# Shaping a minibinder for a TNase-like domain

The target is the TNase-like domain of Staphylococcal nuclease domain-containing protein 1 from Drosophila melanogaster.

Target sequence: NPVKAIIEHVRDGSTVRAFLLPDFHYITLMISGIRCPGVKLDADGKPDLSVKVPFADEARYYVETRLLQRDVEIRLESVNNSNFIGTILYPKGNIAESLLREGLAKCVDWSMAVMKTGTDKLRAAERFAKEKRLRQWQD

Starting minibinder: MYRELLAELERDGVKVSPEAREALRNGSVSELAKLLAKSPEAYARRRRFMRRKRDERFGPTPEDEEAD

This is the structural model for those sequences.
């Protein structure tokens, strides 16, 4: 069953931190089925902001402007050592599908495998971005 | 940012429990949020405050993403 949540922080386009309601459990959530470009890490495991990853900032901005501090529903699909994998549902549907259609994410087979439904829509959204040569697909 | 929120609540006369102040001192964001949520007024103010801080960074949510 989906749970109500508040998106408190956006780490990158496919990873957020959220409060699960009503208990305000503070979790890290990886968005099911996709991966967005992320920040590069330094030798200490901290973000290396001196390295620009193509489209990473744009993917994060896309999610921030749409989800940050919004009430959303999260369908939790897997749990792995305090990290959750789940689908974020917002007014326009599955944020993963939106990211894929924009060329800001790519489908990831292992992550799609935890989803019970909706994988066909993700693949279709990715195909749309590929055909339009959007962002990560422009070459 | 959470210090600013508590100051606004106190300035506006919204009760902030001693436990909530302790959670802020200890840096426990999740415990602070839980404690504020026990009061509908404090919760509503937290939600408005956090949305205002977001809007200051990113502007209002685009209208094409909202439902009527």
């Amino acid at each position: 069953n989906p749970v109500k949540a508040i998106i408190e922080h956006v780490r990158d386009g496919s990873t957020v931190r959220a409060f699960l309601l009503p208990d305000f459990h503070y979790i890290t959530l990886m968005i099911s089925g996709i991966r967005c470009p992320g920040v590069k890490l330094d030798a200490d495991g901290k973000p290396d902001l001196s390295v620009k990853v193509p489209f990473a900032d744009e993917a994060r901005y896309y999610v921030e402007t749409r989800l940050l501090q919004r009430d959303v529903e999260i369908r939790l699909e897997s749990v792995n050592n305090s990290n959750f994998i789940g689908t974020i549902l917002y007014p326009k549907g599955n944020i993963a599908e939106s990211l894929l259609r924009e060329g800001l994410a790519k489908c990831v087979d292992w992550s799609m495998a935890v989803m019970k439904t909706g994988t066909d829509k993700l693949r279709a959204a990715e195909r749309f971005a590929k055909e339009k040569r959007l962002r990560q697909w422009q070459d | 940012m959470y210090r600013e929120l508590l100051a606004e609540l106190e300035r506006d006369g919204v009760k902030v429990s001693p436990e909530a102040r302790e959670a802020l001192r200890n840096g426990s964001v999740s415990e602070l949020a839980k404690l504020l949520a026990k009061s509908p007024e404090a919760y509503a103010r937290r939600r408005r405050f956090m949305r205002r801080k977001r809007d200051e960074r990113f502007g209002p949510t685009p209208e094409d993403e909202e439902a009527d």

No affinity experiment stands behind what follows; structures and outcomes alike are predictions.

## Helices 3 and 4

The starting design is our first template, the binder we mutate. What happens to the bound state with A to M at position 37, R to Y at 46, R to S at 51 and R to D at 57? It is predicted to be greatly destabilised, and no reliable pose emerges. In the template, A37 touches target F24, while the three helix 4 arginines pair with target E8, D71 and E64. Removing positive charge opposite these acids is a plausible cause.

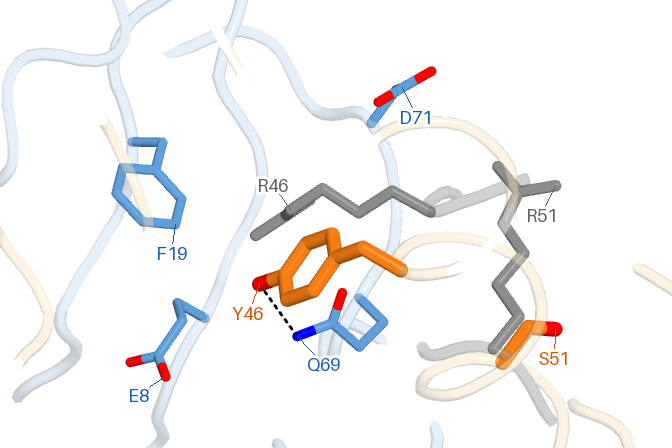
R to Y at 46 and R to S at 51 near target E8 and D71, with old side chains gray, new ones orange and target residues blue. Throughout, dashed lines are the polar contacts of just the one model drawn; the description keeps to bonds found in a majority of the models.

Any binding penalty from V to D at position 29, A to L at 33, R to Y at 57 and E to L at 65? Yes, a heavy predicted penalty, with the binder's placement left uncertain. V29 and A33 lie against target F19, whose ring may be a poor neighbour for aspartate. The mutations also remove the charged partners of target E64, R66 and K92.

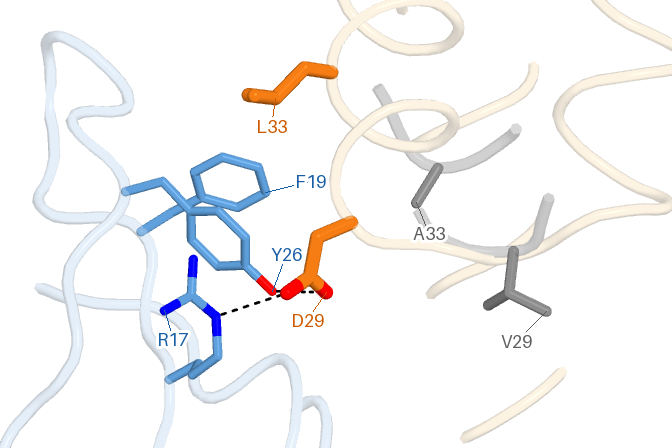
V to D at 29 and A to L at 33 near target F19 and Y26, with the old binder overlaid on the new pose.

Keep, cut or indifferent: R to Y at position 47, R to H at 51, P to N at 62 and E to T at 65? Cut; modelled binding is far worse, with no dependable pose. R47 and R51 each hydrogen-bond to the backbone of target Q69 and pair with target D71. Their replacements probably cannot do both jobs, and T65 in the binder lacks the charge for target R66 and K92.

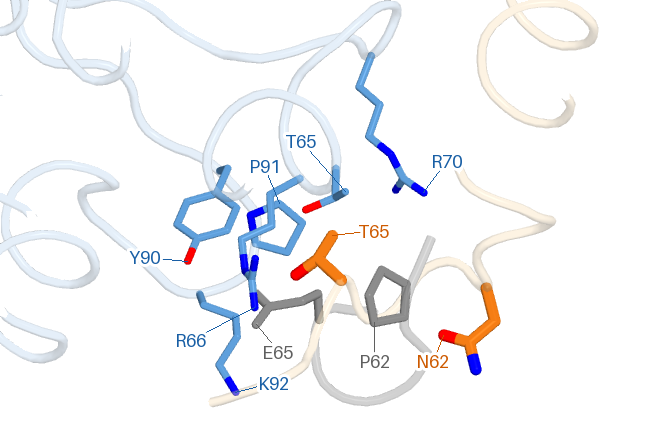
E to T at 65 and P to N at 62 near target T65, R66 and K92.

How does the bound state respond to F to L at position 58 and E to D at 63? It is predicted to be stabilised, and this becomes the template. The smaller leucine stays against target Y61, E64 and T65 but gives up target L68, while position 63 has no steady partner either way. Leucine may fit this helical surface better, but the contacts, mostly losses, do not explain the gain.

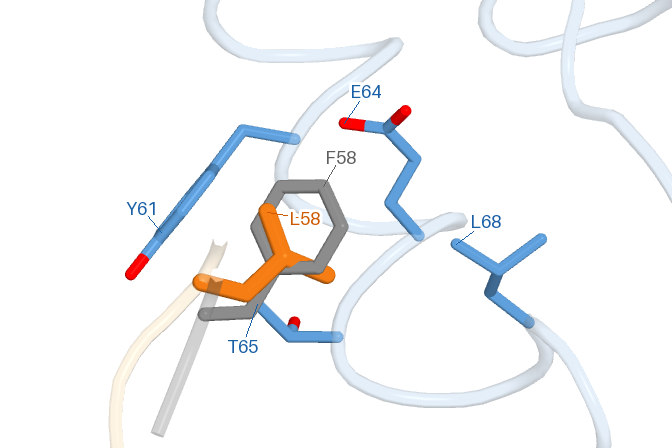
F to L at 58 near target Y61, E64, T65 and L68.

Is there a cost to V to K at position 29, S to E at 30, L to A at 32 and A to Y at 33? None; the prediction is a bonus, and all four helix 3 mutations enter the template. K29 still touches target F19 and adds a salt bridge to target E8. Y33 offers target F19 and F24 a ring in place of a methyl group. Position 30 shifts from target F19 and Y26 to F24, and 32 stays out of contact. Charge pairing and aromatic packing may both help.

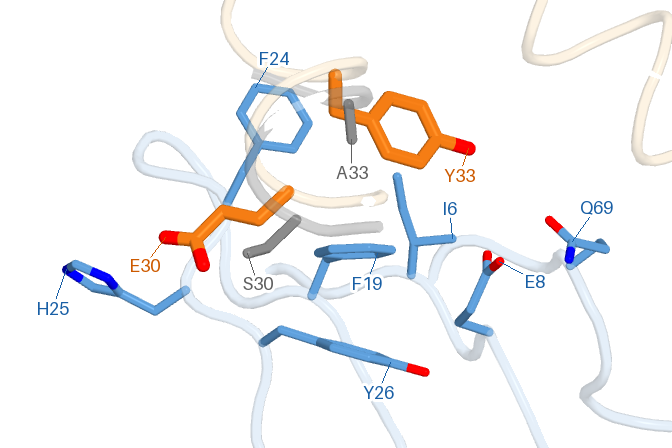
A to Y at 33 and S to E at 30 near target F19, F24 and Y26.

## The tail loop and the edges of the interface

What is your call on R to F at position 46 and T to P at 61? Indifferent; predicted binding is about flat, so the template stays. R46 lost its bridge to target E8 in the previous trial, and phenylalanine finds no steady partner either. In the tail, position 61 only grazes the target before and after, so there seems little to lose.

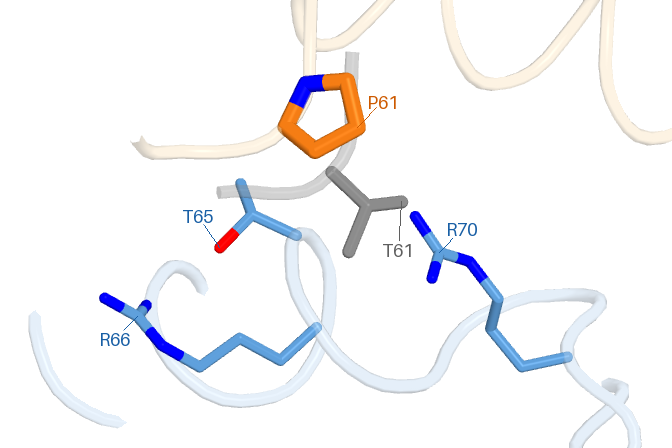
T to P at 61 near target T65, R66 and R70.

What becomes of the bound state if L to I at position 9 and L to H at 35 join R to F at 46 and T to P at 61? It is computed to be destabilised. Neither added position touches the target steadily, so the contacts offer no clear reason. Replacing helical leucines might disturb the binder's own fold.

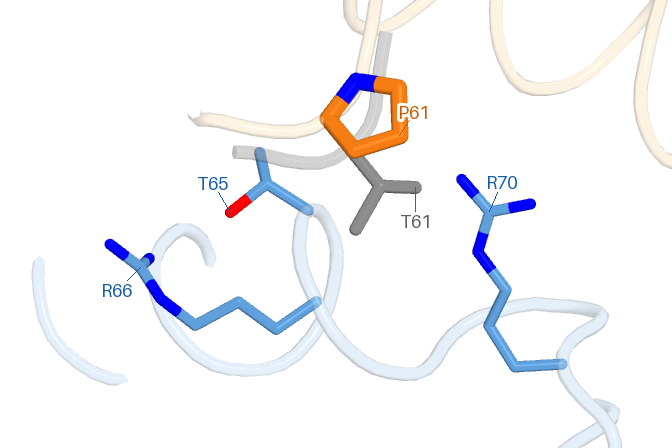
T to P at 61 beside target T65, R66 and R70.

Any penalty from K to V at position 29, Y to A at 33, R to Y at 46 and L to F at 58? Yes, predicted binding weakens. Valine cannot form the salt bridge to target E8, and alanine offers target F19 and F24 less surface. F58 regains target L68 and Y46 brushes target F19, apparently without compensating.

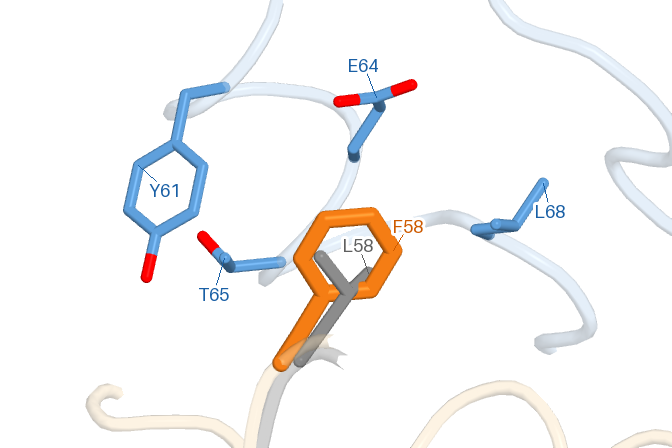
L to F at 58 near target Y61, E64, T65 and L68.

Would you keep or cut S to D at position 28 with T to P at 61? It hardly matters; computed binding is about level. Position 28 stays off the target and 61 remains marginal. K29 trades target E8 for Y26 while E30 gains a hydrogen bond to target H25, changes that may offset each other.

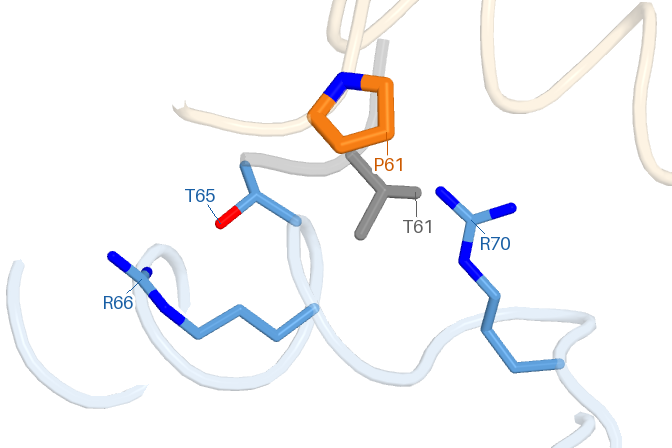
T to P at 61 with target T65, R66 and R70.

How would you describe the bound state after L to I at position 9 and T to P at 61? Essentially unaltered, by prediction. Position 9, in helix 1, stays hydrophobic and without a steady target contact, and P61 merely skims target T65 and R70.

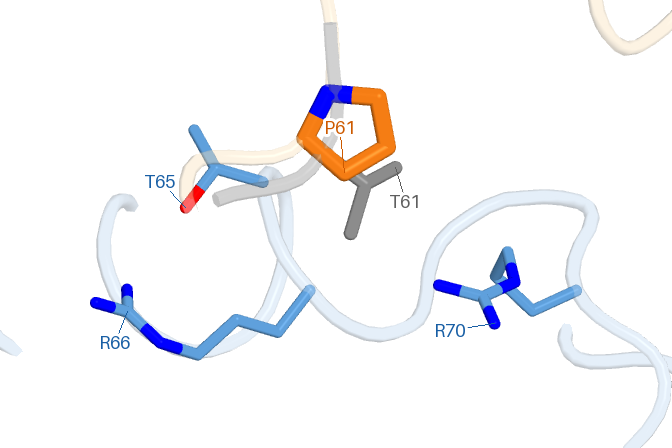
Target T65, R66 and R70 around T to P at 61.

Does binding pay for L to H at position 35 and T to P at 61? No penalty is predicted, and no bonus either. Neither side chain at 35 engages the target, and 61 again only grazes it. The mutations at 9, 35 and 46 are thus each tolerated alongside P61, which suggests that their earlier cost arises from combining them.

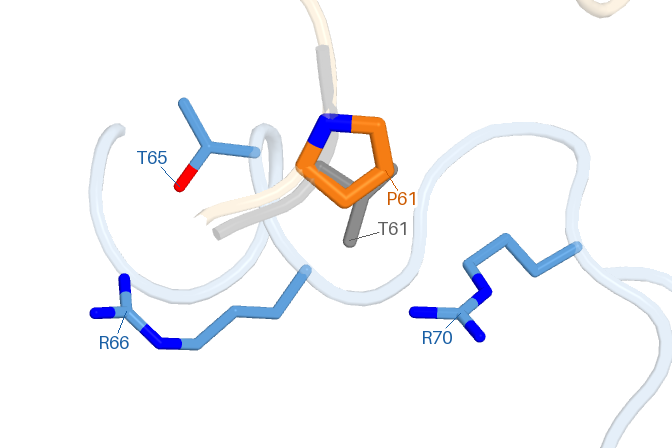
T to P at 61 alongside target T65, R66 and R70.

## The aromatic patch and the tail's neighbours

Your verdict on K to V at position 29, E to K at 30, Y to L at 33 and T to S at 61? Cut; predicted binding worsens greatly. The bridge from position 29 to target E8 goes, L33 meets target F19 and F24 without a ring, and K30 moves from target F24 to F19 and Y26. S61 gains hydrogen bonds to target T65 and R70, but the helix 3 changes may outweigh them.

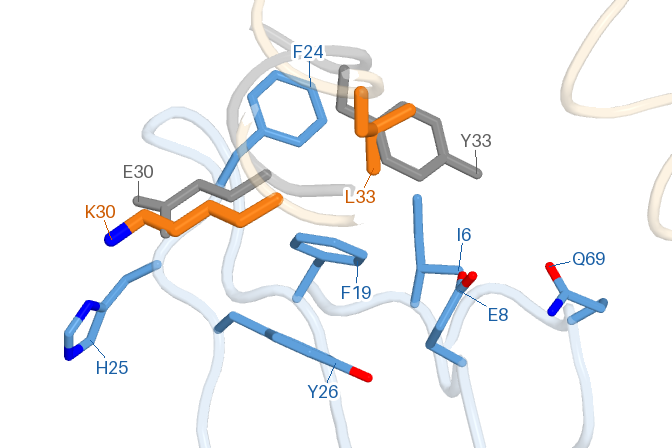
E to K at 30 and Y to L at 33 near target F19, F24 and Y26.

Where do E to S at position 30, Y to A at 33, L to F at 58 and D to E at 63 leave the bound state? Strongly destabilised, in the prediction. All four restore starting residues. Position 33 loses target F24, and the unchanged K29 loses target E8 and F19, whereas F58 touches the same residues as leucine. The lysine's usefulness may depend on its neighbours.

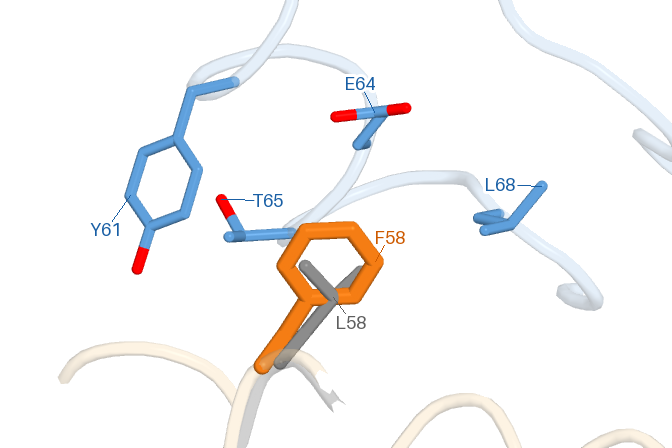
L to F at 58 beside target Y61, E64, T65 and L68.

Any price for E to K at position 30, R to Y at 46, T to Y at 61 and P to L at 62? Yes, a large predicted one. Position 30 reverses charge and leaves target F24 for F19 and Y26. The new tyrosine at 61 reaches the target's Y61, but position 62 loses target R66. Both trials with K30 fare badly, though neither isolates it.

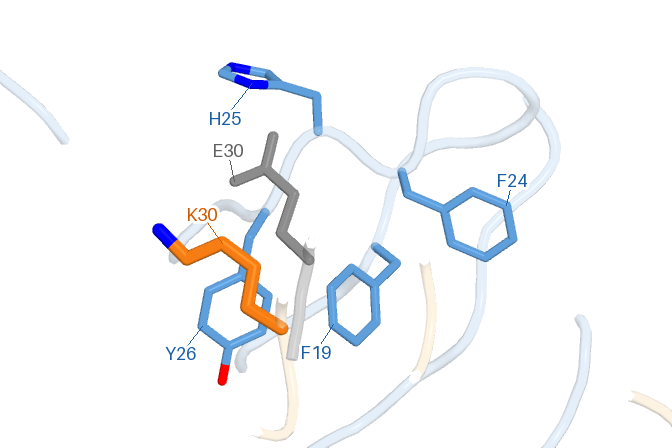
E to K at 30 near target F19, F24 and Y26.

Keep or cut Y to Q at position 33, R to H at 54, T to W at 61 and D to W at 63? Cut; modelled binding falls steeply. The tryptophans gain contacts, including target R66, R70 and Y90. However, the shorter H54 loses target T65 and Q69, and Q33 sets a polar amide against target F19 and F24. A bulkier tail apparently cannot make up for this.

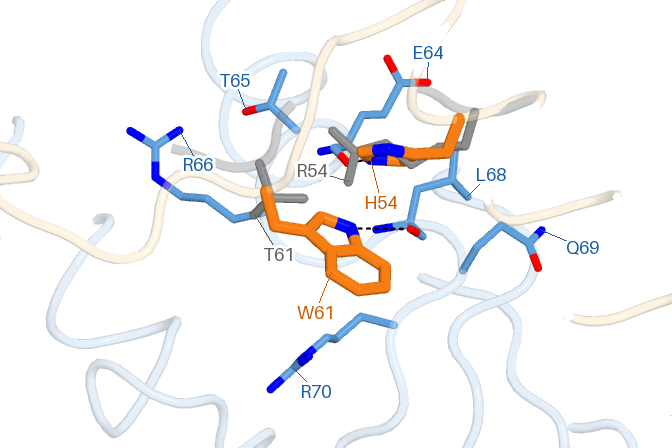
R to H at 54 and T to W at 61 near target T65, L68 and R70.

What do K to H at position 34 and Y to M at 43 do to the bound state? They are predicted to destabilise it severely. H34 keeps contact with target F24 and adds a hydrogen bond to its backbone, but M43 loses the contact that tyrosine makes with that residue. K29 also leaves target E8. The ring at 43 may help seat the binder, though either mutation could be responsible.

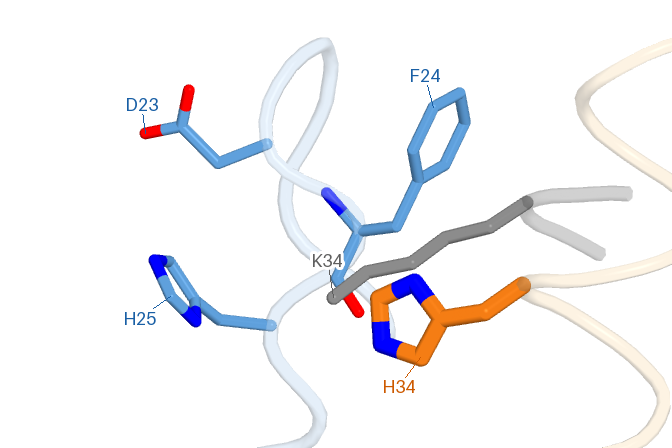
K to H at 34 near target D23, F24 and H25.

Is there a penalty for Y to G at position 33 and D to F at 63? Yes, and it is computed to be large. F63 finds target R66, Y90, P91 and K92, where aspartate has no steady partner. Glycine, however, loses target F24 and scarcely reaches F19, and its flexibility may loosen helix 3.

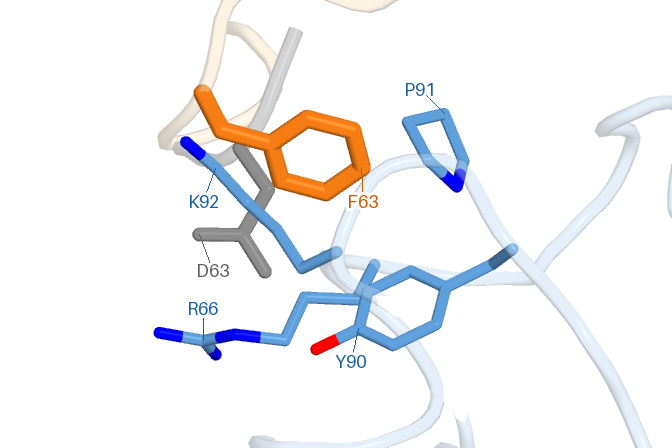
D to F at 63 near target R66, Y90, P91 and K92.

What is the call on K to P at position 15, S to D at 28, R to F at 46 and T to P at 61? Keep; predicted binding improves, and all four join the template. None does more than graze the target, so the effect is probably indirect. K29 and E30 now both reach target Y26, and the prolines may stiffen their loops. Only P15 is new to us, but it is not tested alone.

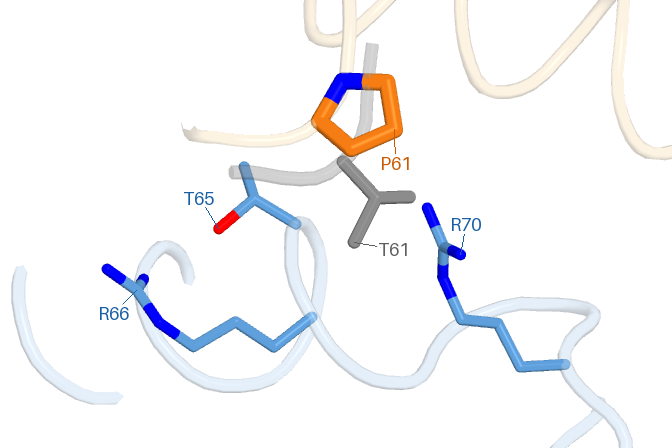
T to P at 61 shown with target T65, R66 and R70.

How does the bound state fare with K to L at position 29, Y to V at 33, R to H at 51 and E to F at 66? It is predicted to be destabilised. The salt bridges from 29 to target E8 and from 51 to target D71 disappear. V33 keeps target F19 and F24 but loses I6, E8 and the hydrogen bond to Q69. New packing of F66 against target R70 and Y90 seems not to repay these losses.

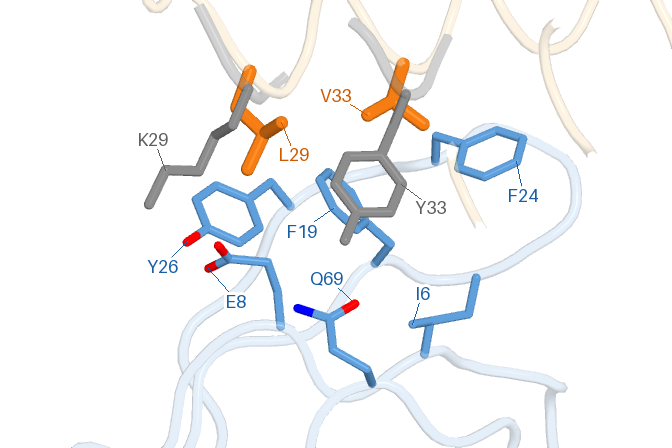
Y to V at 33 and K to L at 29 near target E8, F19, F24 and Q69.

## The whole interface

The best design carries the mutations of trials 4, 5 and 18, and is predicted to bind far better than the start, with a confidently modelled interface.

Its sequence: MYRELLAELERDGVPVSPEAREALRNGDKEEAYKLLAKSPEAYARFRRFMRRKRDERLGPPPDDEEAD

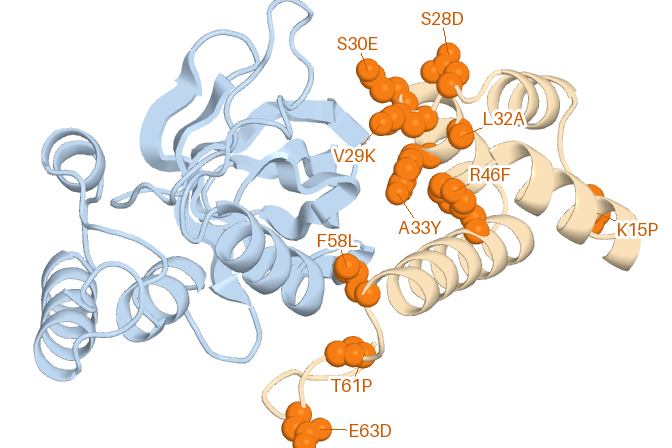
The final complex, with the target pale blue, the binder pale orange and side chains that differ from the start as orange spheres.

So what does this target want? At its F19 and F24 patch, the predictions favour aromatic side chains at binder positions 33 and 43, accompanied by E30, K34 and a lysine at 29 that can reach target E8. Along helix 4 they favour keeping the arginines: R47 and R51 for target D71 and the Q69 backbone, R54 for the backbone of target L68, and R57 for target E64. Leucine at 58 suits target Y61 and T65, and a tail with P62 followed by acidic residues complements target R66 and R70.

Because the mutations come in groups, these preferences are inferences. The predictions disfavour designs that shrink position 33, put lysine at 30 or strip helix 4 of its paired charges, and extra bulk in the tail rescues none of those that carry it.